# Nanobody variants against a Nif11 domain/cupin domain protein

The target is a Nif11 domain/cupin domain protein, or possibly one domain of it. Its site combines strands bearing aromatic and charged side chains with neighboring loops.

Target sequence: MTANFFTDFPTDAQNGASETFETVVAQPNVRIERIISTGQSSPPNFWYCQAQSEWVMVVQGCAGLQFDEQDDVLILRTGDFVNIPAQRKHRVAWTDSSGPTIWLAVHYGNIEKKGVF

Starting nanobody: QVQLQESGGGLVQAGGSLRLSCTTSGFTSDRVTLSWFRQAPGEEREFVGAIMWSSGSTYYADSVKGRFTISRDNAKNTFYLQMNSLKTEDTAVYYCAALETHRFGKVDPSAFNYWGQGTQVTVSS

The predicted pose of the binder on its target:
Amino acid sequence: MTANFFTDFPTDAQNGASETFETVVAQPNVRIERIISTGQSSPPNFWYCQAQSEWVMVVQGCAGLQFDEQDDVLILRTGDFVNIPAQRKHRVAWTDSSGPTIWLAVHYGNIEKKGVF
Amino acid sequence: QVQLQESGGGLVQAGGSLRLSCTTSGFTSDRVTLSWFRQAPGEEREFVGAIMWSSGSTYYADSVKGRFTISRDNAKNTFYLQMNSLKTEDTAVYYCAALETHRFGKVDPSAFNYWGQGTQVTVSS
């Protein structure tokens, strides 16, 4: 059985206020997702920080990532990828508003959970 | 199962302060945005503010910036809304809500998966 990252988008993925996340693989120590962005960005100073590492690639489109410890926005174009270490604060500074950006995200590593869990 | 429970609502005079609590349980990941919404009689639910649980980053609606603060206590699985300089227009039922698997804090109530039952805040003149 095969699937294609460029097809079968949910109806609300193309004009929603937030990005669309779809799980492709879910196991205790690894989660693989398709993310579809259409111009969304994180609010100023709203940082994402996760217990697992995240390897992420822009499969189509263009986006800017910002890391808390860096002033510059890292630009990711089609084919670019980055590994975000566990606990590394980051945010989506922008995503291309002229067409969809499709991301492949792989979350990996063992989880030790506290707080809301 | 995910559960959210508000507490701390009540009657307060204008200019006063009140702190709401939301106790949470049942989440399976740290990719959670926790938010406060409010609803006055005859109005739609309105975004108040949000916190990204894992990082502690916060974001507020313009109508409450500088007066309201969101904080968290990881040890108690609880996040708070501290409301200062209260106005009569802050009178509403306040709800806590949660959204999993989201990189961007969403302000539209329809995006949130889980909701508390609400707690009434009444600000008298």
């Amino acid at each position: 059985m095969t699937a294609n990252f460029f097809t079968d988008f949910p109806t609300d993925a193309q004009n929603g206020a937030s990005e669309t996340f779809e799980t492709v693989v879910a196991q205790p120590n690894v989660r693989i997702e398709r993310i579809i962005s259409t111009g969304q960005s994180s609010p100023p100073n709203f940082w994402y920080c996760q217990a697992q590492s995240e390897w992420v690639m822009v499969v189509q489109g263009c986006a800017g990532l910002q890391f808390d410890e860096q002033d510059d926005v890292l630009i990711l174009r089609t084919g670019d990828f980055v590994n975000i270490p566990a606990q590394r604060k980051h945010r989506v500074a922008w995503t291309d508003s002229s067409g969809p950006t499709i991301w492949l995200a792989v979350h990996y590593g063992n989880i030790e959970k506290k707080g809301v869990f | 199962q995910v559960q959210l429970q508000e507490s701390g609502g009540g009657l307060v005079q204008a200019g006063g302060s009140l702190r709401l609590s939301c106790t949470t349980s049942g989440f399976t990941s740290d990719r959670v945005t926790l938010s406060w919404f409010r609803q006055a009689p005859g109005e739609e639910r309105e975004f108040v503010g949000a916190i990204m649980w894992s990082s502690g980053s916060t974001y507020y609606a313009d109508s409450v910036k500088g007066r309201f603060t969101i904080s968290r206590d990881n040890a108690k699985n609880t996040f708070y809304l501290q409301m200062n300089s209260l106005k009569t227009e802050d009178t509403a039922v306040y709800y806590c809500a949660a959204l999993e698997t989201h990189r961007f804090g969403k302000v539209d109530p329809s995006a949130f998966n889980y909701w508390g039952q609400g707690t009434q805040v009444t600000v008298s003149s």

Numbering is sequential along each chain, without an antibody scheme. All structures and binding outcomes here are computed predictions, not measurements.

## Step 1: glycine in place of Ser55

Introduced into this binder, the mutation is a predicted setback for binding. Ser55 in CDR2 hydrogen-bonds to the backbone of target Trp47. Glycine removes the hydroxyl and may loosen the loop, though the variant cannot be placed reliably.

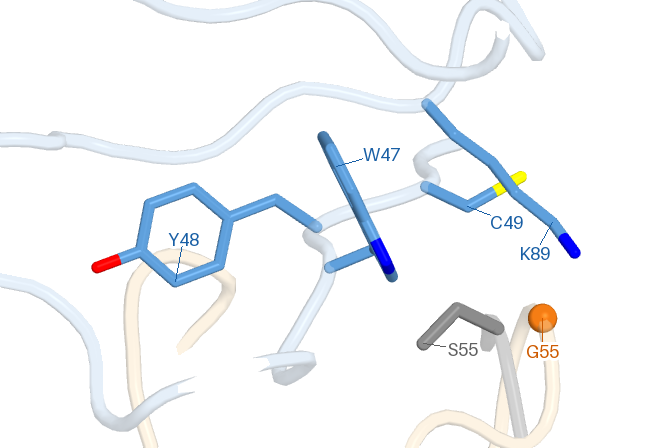
Glycine in place of Ser55, with the old side chain gray, the new residue orange, and target residues including Trp47 and Lys89 blue. Throughout, dashed lines are the polar contacts of just the one model drawn; only those that persist from model to model count as bonds in the text.

## Step 2: glycine, asparagine and threonine in place of Ser55, Ser57 and His102

For this variant, predicted binding shows a loss relative to the running best. Both binder serines bond to the backbone of target Trp47, while the backbone of CDR3's His102 bonds to target Tyr48. The new pose is uncertain, and Gly55 alone might explain the loss.

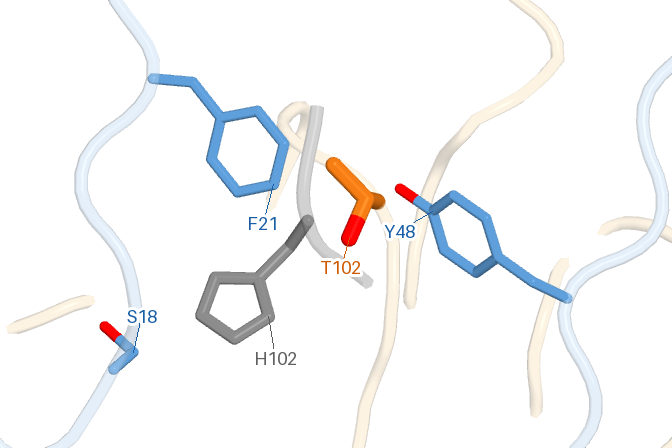
Threonine in place of His102, overlaid on the earlier pose near target Ser18, Phe21 and Tyr48.

## Step 3: leucine, phenylalanine and isoleucine in place of Met52, Tyr59 and Arg103

This trio versus the running best: a large predicted advantage to the running best. Binder Met52 and Tyr59 rest against target Phe46. Arg103 in CDR3 pairs with target Glu19 and lies along a hydrophobic patch including Phe21, Ile35 and Tyr48. Isoleucine lacks that reach and charge, a plausible cause, although no dependable pose emerges.

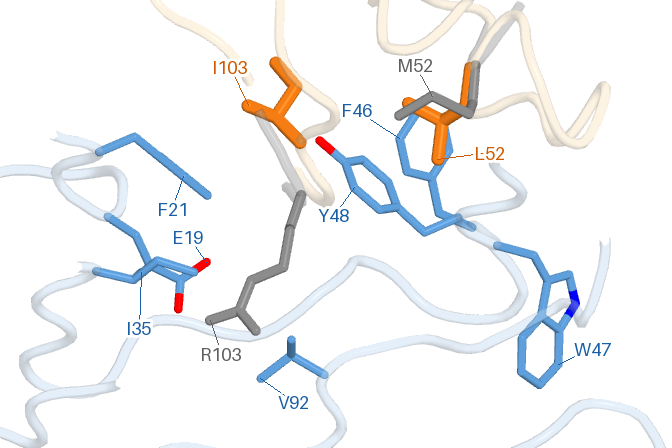
Isoleucine and leucine in place of Arg103 and Met52, overlaid near target Glu19, Phe21 and Phe46.

## Step 4: isoleucine, leucine, histidine and alanine in place of Val32, Met52, Arg103 and Lys106

On the target, these mutations are expected to impair binding greatly. Binder Val32 and Lys106 originally touch target Phe117 and Ala17, respectively. The new arrangement is unresolved, but a short, mostly neutral histidine probably cannot maintain the salt bridge to target Glu19.

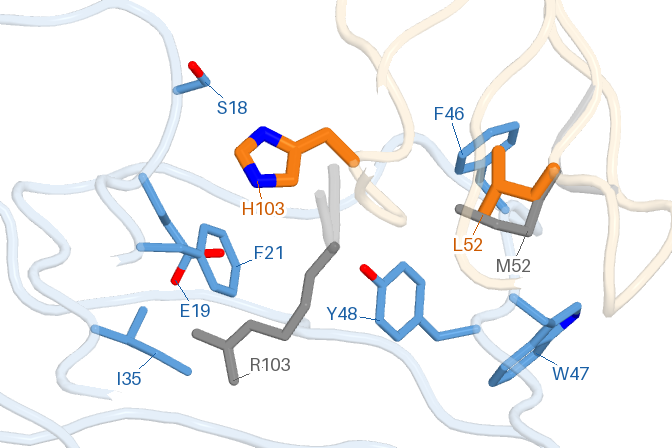
Histidine and leucine in place of Arg103 and Met52, overlaid near target Glu19, Phe46 and Tyr48.

## Step 5: tryptophan, tyrosine, phenylalanine and tryptophan in place of Asp30, Arg31, Met52 and His102

The computed verdict is strongly destabilizing for binding. In CDR1, Asp30 bonds to the backbone of target Ala51, and Arg31 pairs with target Glu33. The aromatics remove both charges and may crowd the interface, with no trustworthy pose to confirm it.

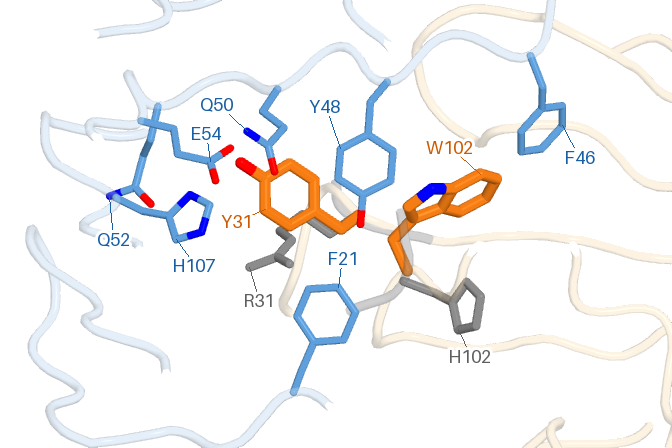
Tyrosine and tryptophan in place of binder Arg31 and His102, overlaid near target Tyr48, Gln50 and His107.

## Step 6: valine in place of Trp53

In this binder, valine is a modelled setback. Trp53 in CDR2 only grazes target Gly115 and the variant's placement is unclear, so contacts do not explain the result.

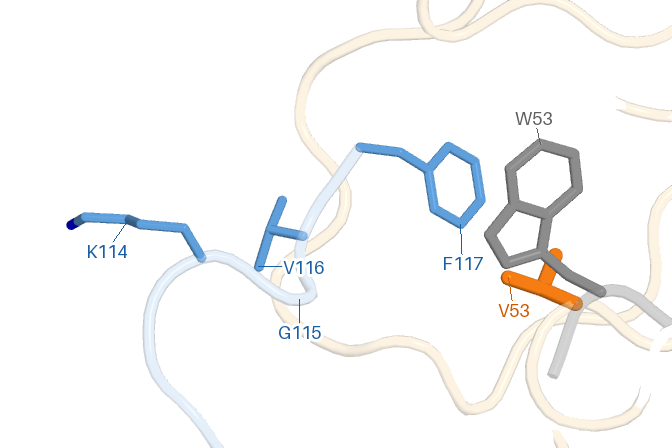
Valine in place of Trp53, near target Gly115 and Phe117.

## Step 7: tyrosine, glutamate, glutamate and methionine in place of Phe27, Trp53, Ser55 and Thr101

The predicted result is a large loss relative to the running best. Binder Phe27 leans on target Phe117, whereas Trp53 and Thr101 make little contact. The variant has no settled pose, but glutamate probably cannot reproduce serine's bond to the backbone of target Trp47.

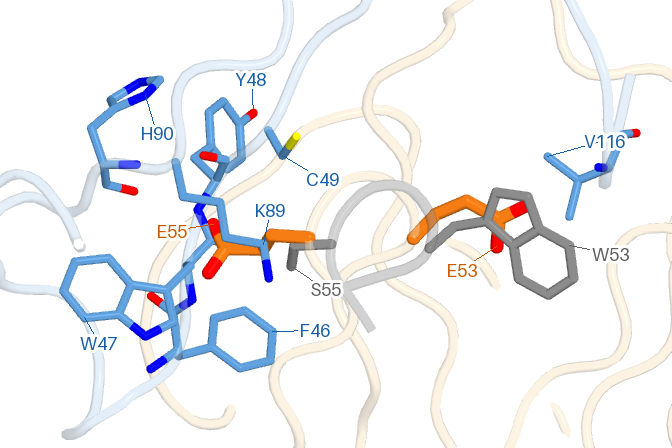
Glutamates in place of Ser55 and Trp53, overlaid near target Trp47, Lys89 and Val116.

## Step 8: proline in place of Gly105

Proline versus the running best: a large predicted advantage to the variant. Gly105 in CDR3 hardly reaches target Pro43, while the proline ring sits against both Pro43 and Phe46. Added nonpolar contact and a stiffer loop are likely reasons. Binder Arg103 also gains a hydrogen bond to target Tyr48, although binder Phe104 leaves target Pro43. Pro105 carries forward.

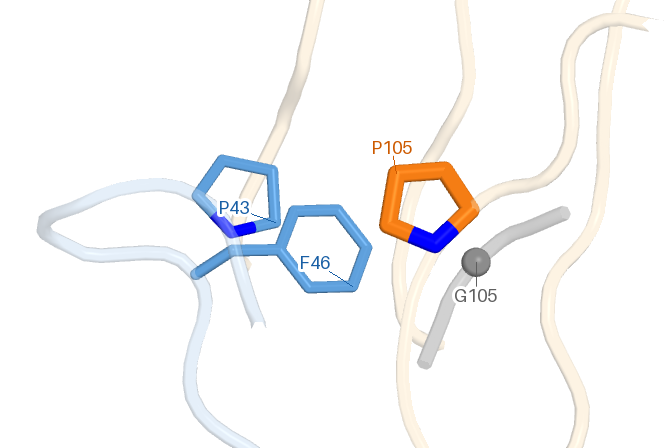
Proline in place of Gly105, near target Pro43 and Phe46.

## Step 9: leucine, arginine and valine in place of Met52, Trp53 and Lys106

On the target, this set is an expected improvement. Leucine keeps methionine's contacts with target Phe46 and Tyr48. Arginine gives up packing on target Phe117, and valine loses hydrogen bonds to target Ala17 and Ser18. The pose shifts, and a new salt bridge from binder Asp30 to target Arg31 may help compensate. No single mutation can be credited, and all three carry forward.

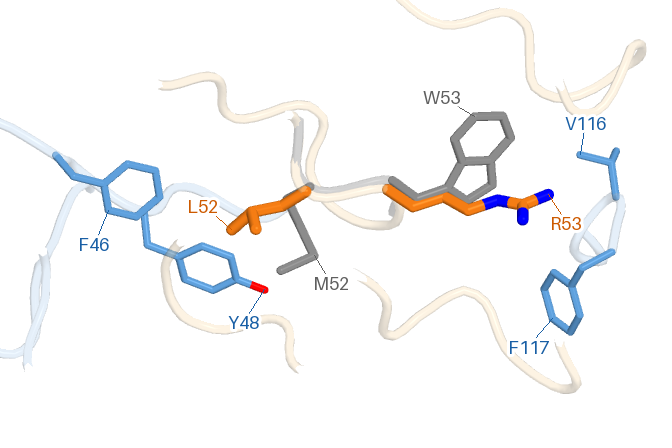
Leucine and arginine in place of Met52 and Trp53, overlaid near target Phe46, Tyr48 and Phe117.

## Step 10: histidine, arginine and leucine in place of Arg31, Thr101 and His102

The modelled verdict is strongly destabilizing for binding. Binder Arg31 and His102 both make polar contacts with target Glu33, and binder Thr101 touches target Ser18 and Phe21. Depriving that glutamate of partners may be costly, though the new geometry is uncertain.

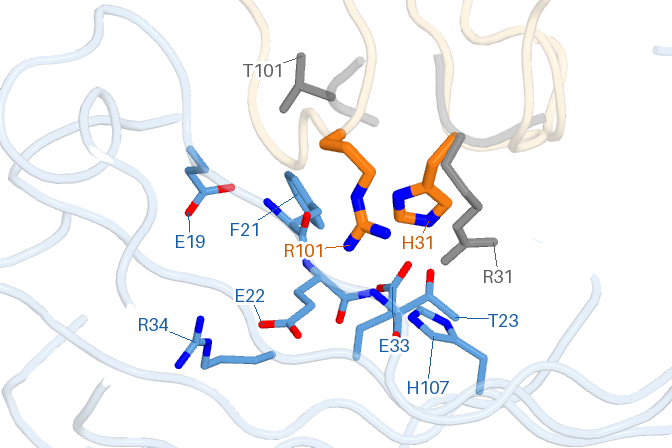
Histidine and arginine in place of binder Arg31 and Thr101, overlaid near target Phe21 and Glu33.

## Step 11: aspartate in place of Ser29

Introduced alone, aspartate is a major predicted setback. Ser29 in CDR1 has no lasting contact, and aspartate merely brushes target Arg31 and Phe117. The pose moves and binder Asp30 loses its salt bridge to target Arg31, which may contribute.

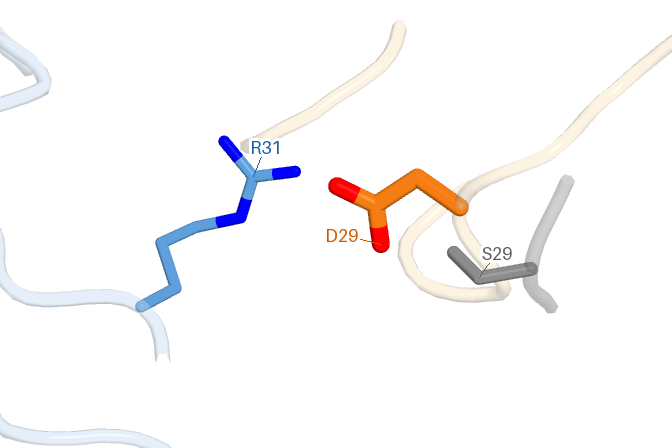
Aspartate in place of Ser29, overlaid near target Arg31.

## Step 12: aspartate, valine, methionine and tyrosine in place of Ser29, Thr33, Leu52 and Phe112

Predicted binding shows a gain over the running best. In a shifted pose, binder Asp29 takes over the salt bridge to target Arg31, while binder Asp30 engages target Gln50 and the Ala51 backbone. Methionine covers target Phe46 and Tyr48 as leucine does, and binder positions 33 and 112 make no steady contact before or after. Aspartate's value thus seems to depend on its companions. All four carry forward.

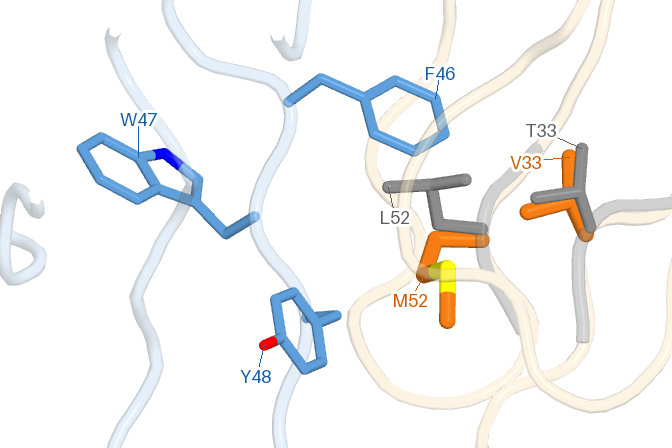
Methionine and valine in place of Leu52 and Thr33, overlaid near target Phe46 and Tyr48.

## Step 13: leucine, aspartate and lysine in place of Met52, Leu99 and Thr101

This variant versus the running best: a large computed advantage to the running best. Leucine preserves methionine's packing, and lysine stays on target Phe21 while adding a bond to Thr23. Binder His102, however, loses contact with target Phe21. Binder position 99 remains off the interface, so a charge there might disturb CDR3 itself.

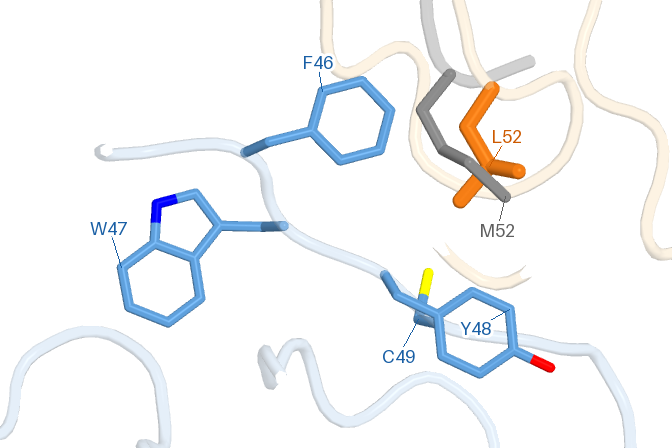
Leucine in place of Met52, near target Phe46 and Tyr48.

## Step 14: tyrosine in place of Arg53

On the target, tyrosine is a predicted wash. Binder Arg53 now lies against target Phe117, and tyrosine does likewise, suggesting that charge matters little here. Arginine stays.

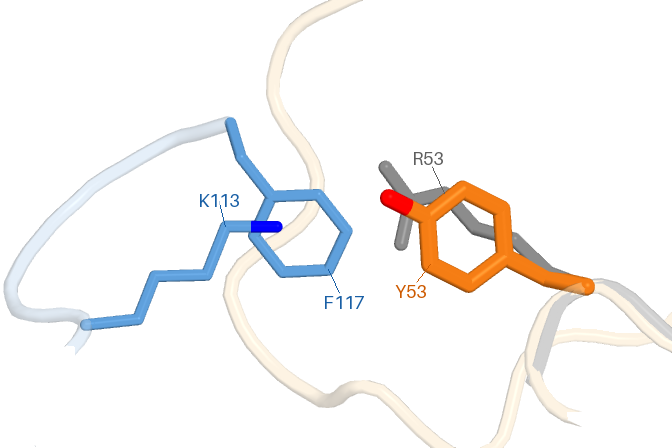
Tyrosine in place of Arg53, near target Lys113 and Phe117.

## Step 15: glutamate, lysine, leucine and lysine in place of Asp30, Arg31, Ile51 and Arg103

The predicted verdict is strongly destabilizing for binding. Binder Glu30 loses the bond to target Ala51, and binder Lys31 the bridge to target Glu33. Binder Lys103 abandons target Glu19 and the hydrophobic patch for Glu54. Binder position 51 stays marginal. Every charge is conserved, so side-chain shape probably matters too.

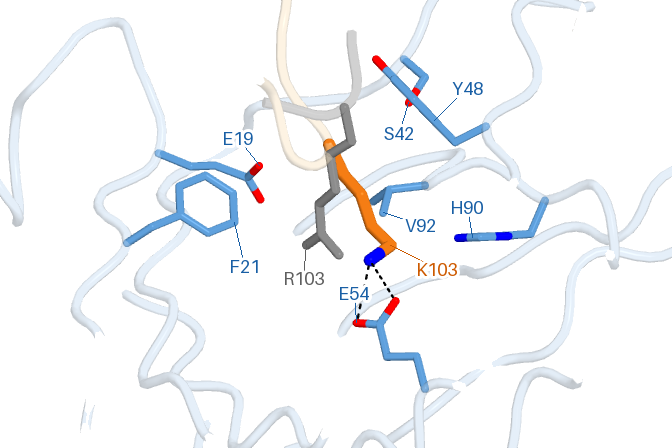
Lysine in place of Arg103, near target Glu19, Tyr48 and Glu54.

## Step 16: leucine, aspartate and aspartate in place of Ser54, Ser55 and Pro105

Introduced together, these mutations are a severe predicted setback. The binder serines bond to the target backbone at Cys49 and Trp47, and proline covers target Pro43 and Phe46. No reliable pose results, but lost hydroxyls and a charge beside nonpolar rings could both hurt.

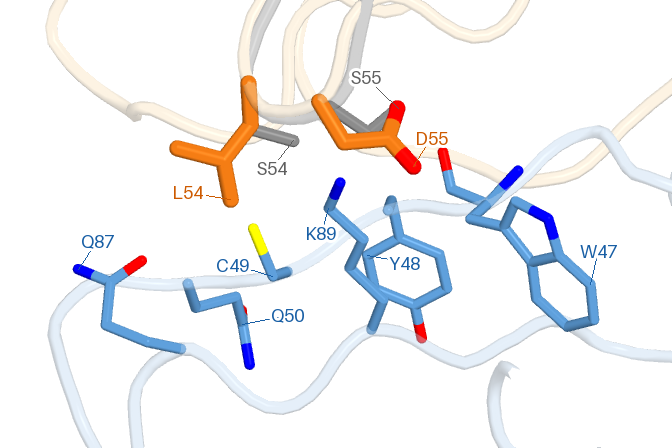
Aspartate and leucine in place of Ser55 and Ser54, overlaid near target Trp47, Cys49 and Lys89.

## Step 17: histidine, arginine and alanine in place of Arg53, Ser54 and Val106

Modelled binding shows a large loss relative to the running best. Histidine retains contact with target Phe117, but arginine forfeits serine's bond to target Cys49, and alanine loses target Ala17 and Ser18. Binder Asp30 also releases target Gln50 and Ala51, suggesting that the disruption spreads to CDR1.

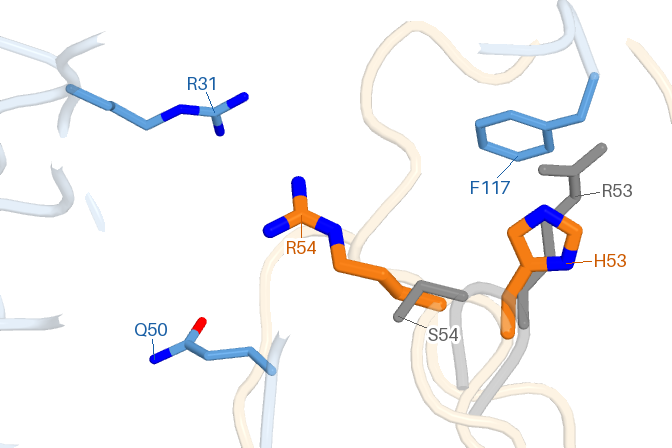
Arginine and histidine in place of Ser54 and Arg53, overlaid near target Gln50 and Phe117.

## The resulting design

The overall best is the step 12 variant, predicted to bind far better than the start. It differs by Asp29, Val33, Arg53, Pro105, Val106 and Tyr112.

Final sequence: QVQLQESGGGLVQAGGSLRLSCTTSGFTDDRVVLSWFRQAPGEEREFVGAIMRSSGSTYYADSVKGRFTISRDNAKNTFYLQMNSLKTEDTAVYYCAALETHRFPVVDPSAYNYWGQGTQVTVSS

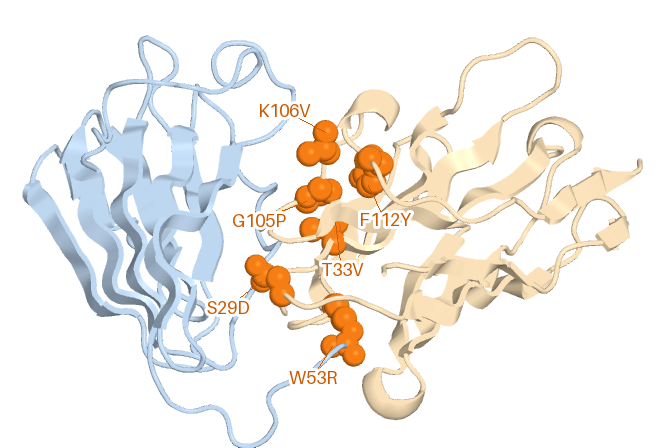
The final complex, with the target pale blue, the binder pale orange and side chains that differ from the start as orange spheres.

## What this target wants from a binder

In CDR3, the predictions favor arginine at 103, spanning the hydrophobic patch to target Glu19, and proline at 105 against target Pro43 and Phe46. Proline is the only gain traced to a single mutation.

In CDR2, they favor small hydroxyl side chains at 54, 55 and 57 for bonding to the target backbone, and methionine or leucine at 52 against target Phe46 and Tyr48. Position 53 appears to suit a large side chain near target Phe117. In CDR1, they favor aspartate at 30 and arginine at 31, the latter facing target Glu33. Aspartate at 29 is favored only alongside its accompanying mutations.

The predictions argue against glycine at binder position 55 and valine at 53. On the less direct evidence of combined mutations, they also disfavor replacing binder Arg31 or Arg103, even with lysine, adding bulk or charge at 54 and 55, and placing aspartate at 99 or 105.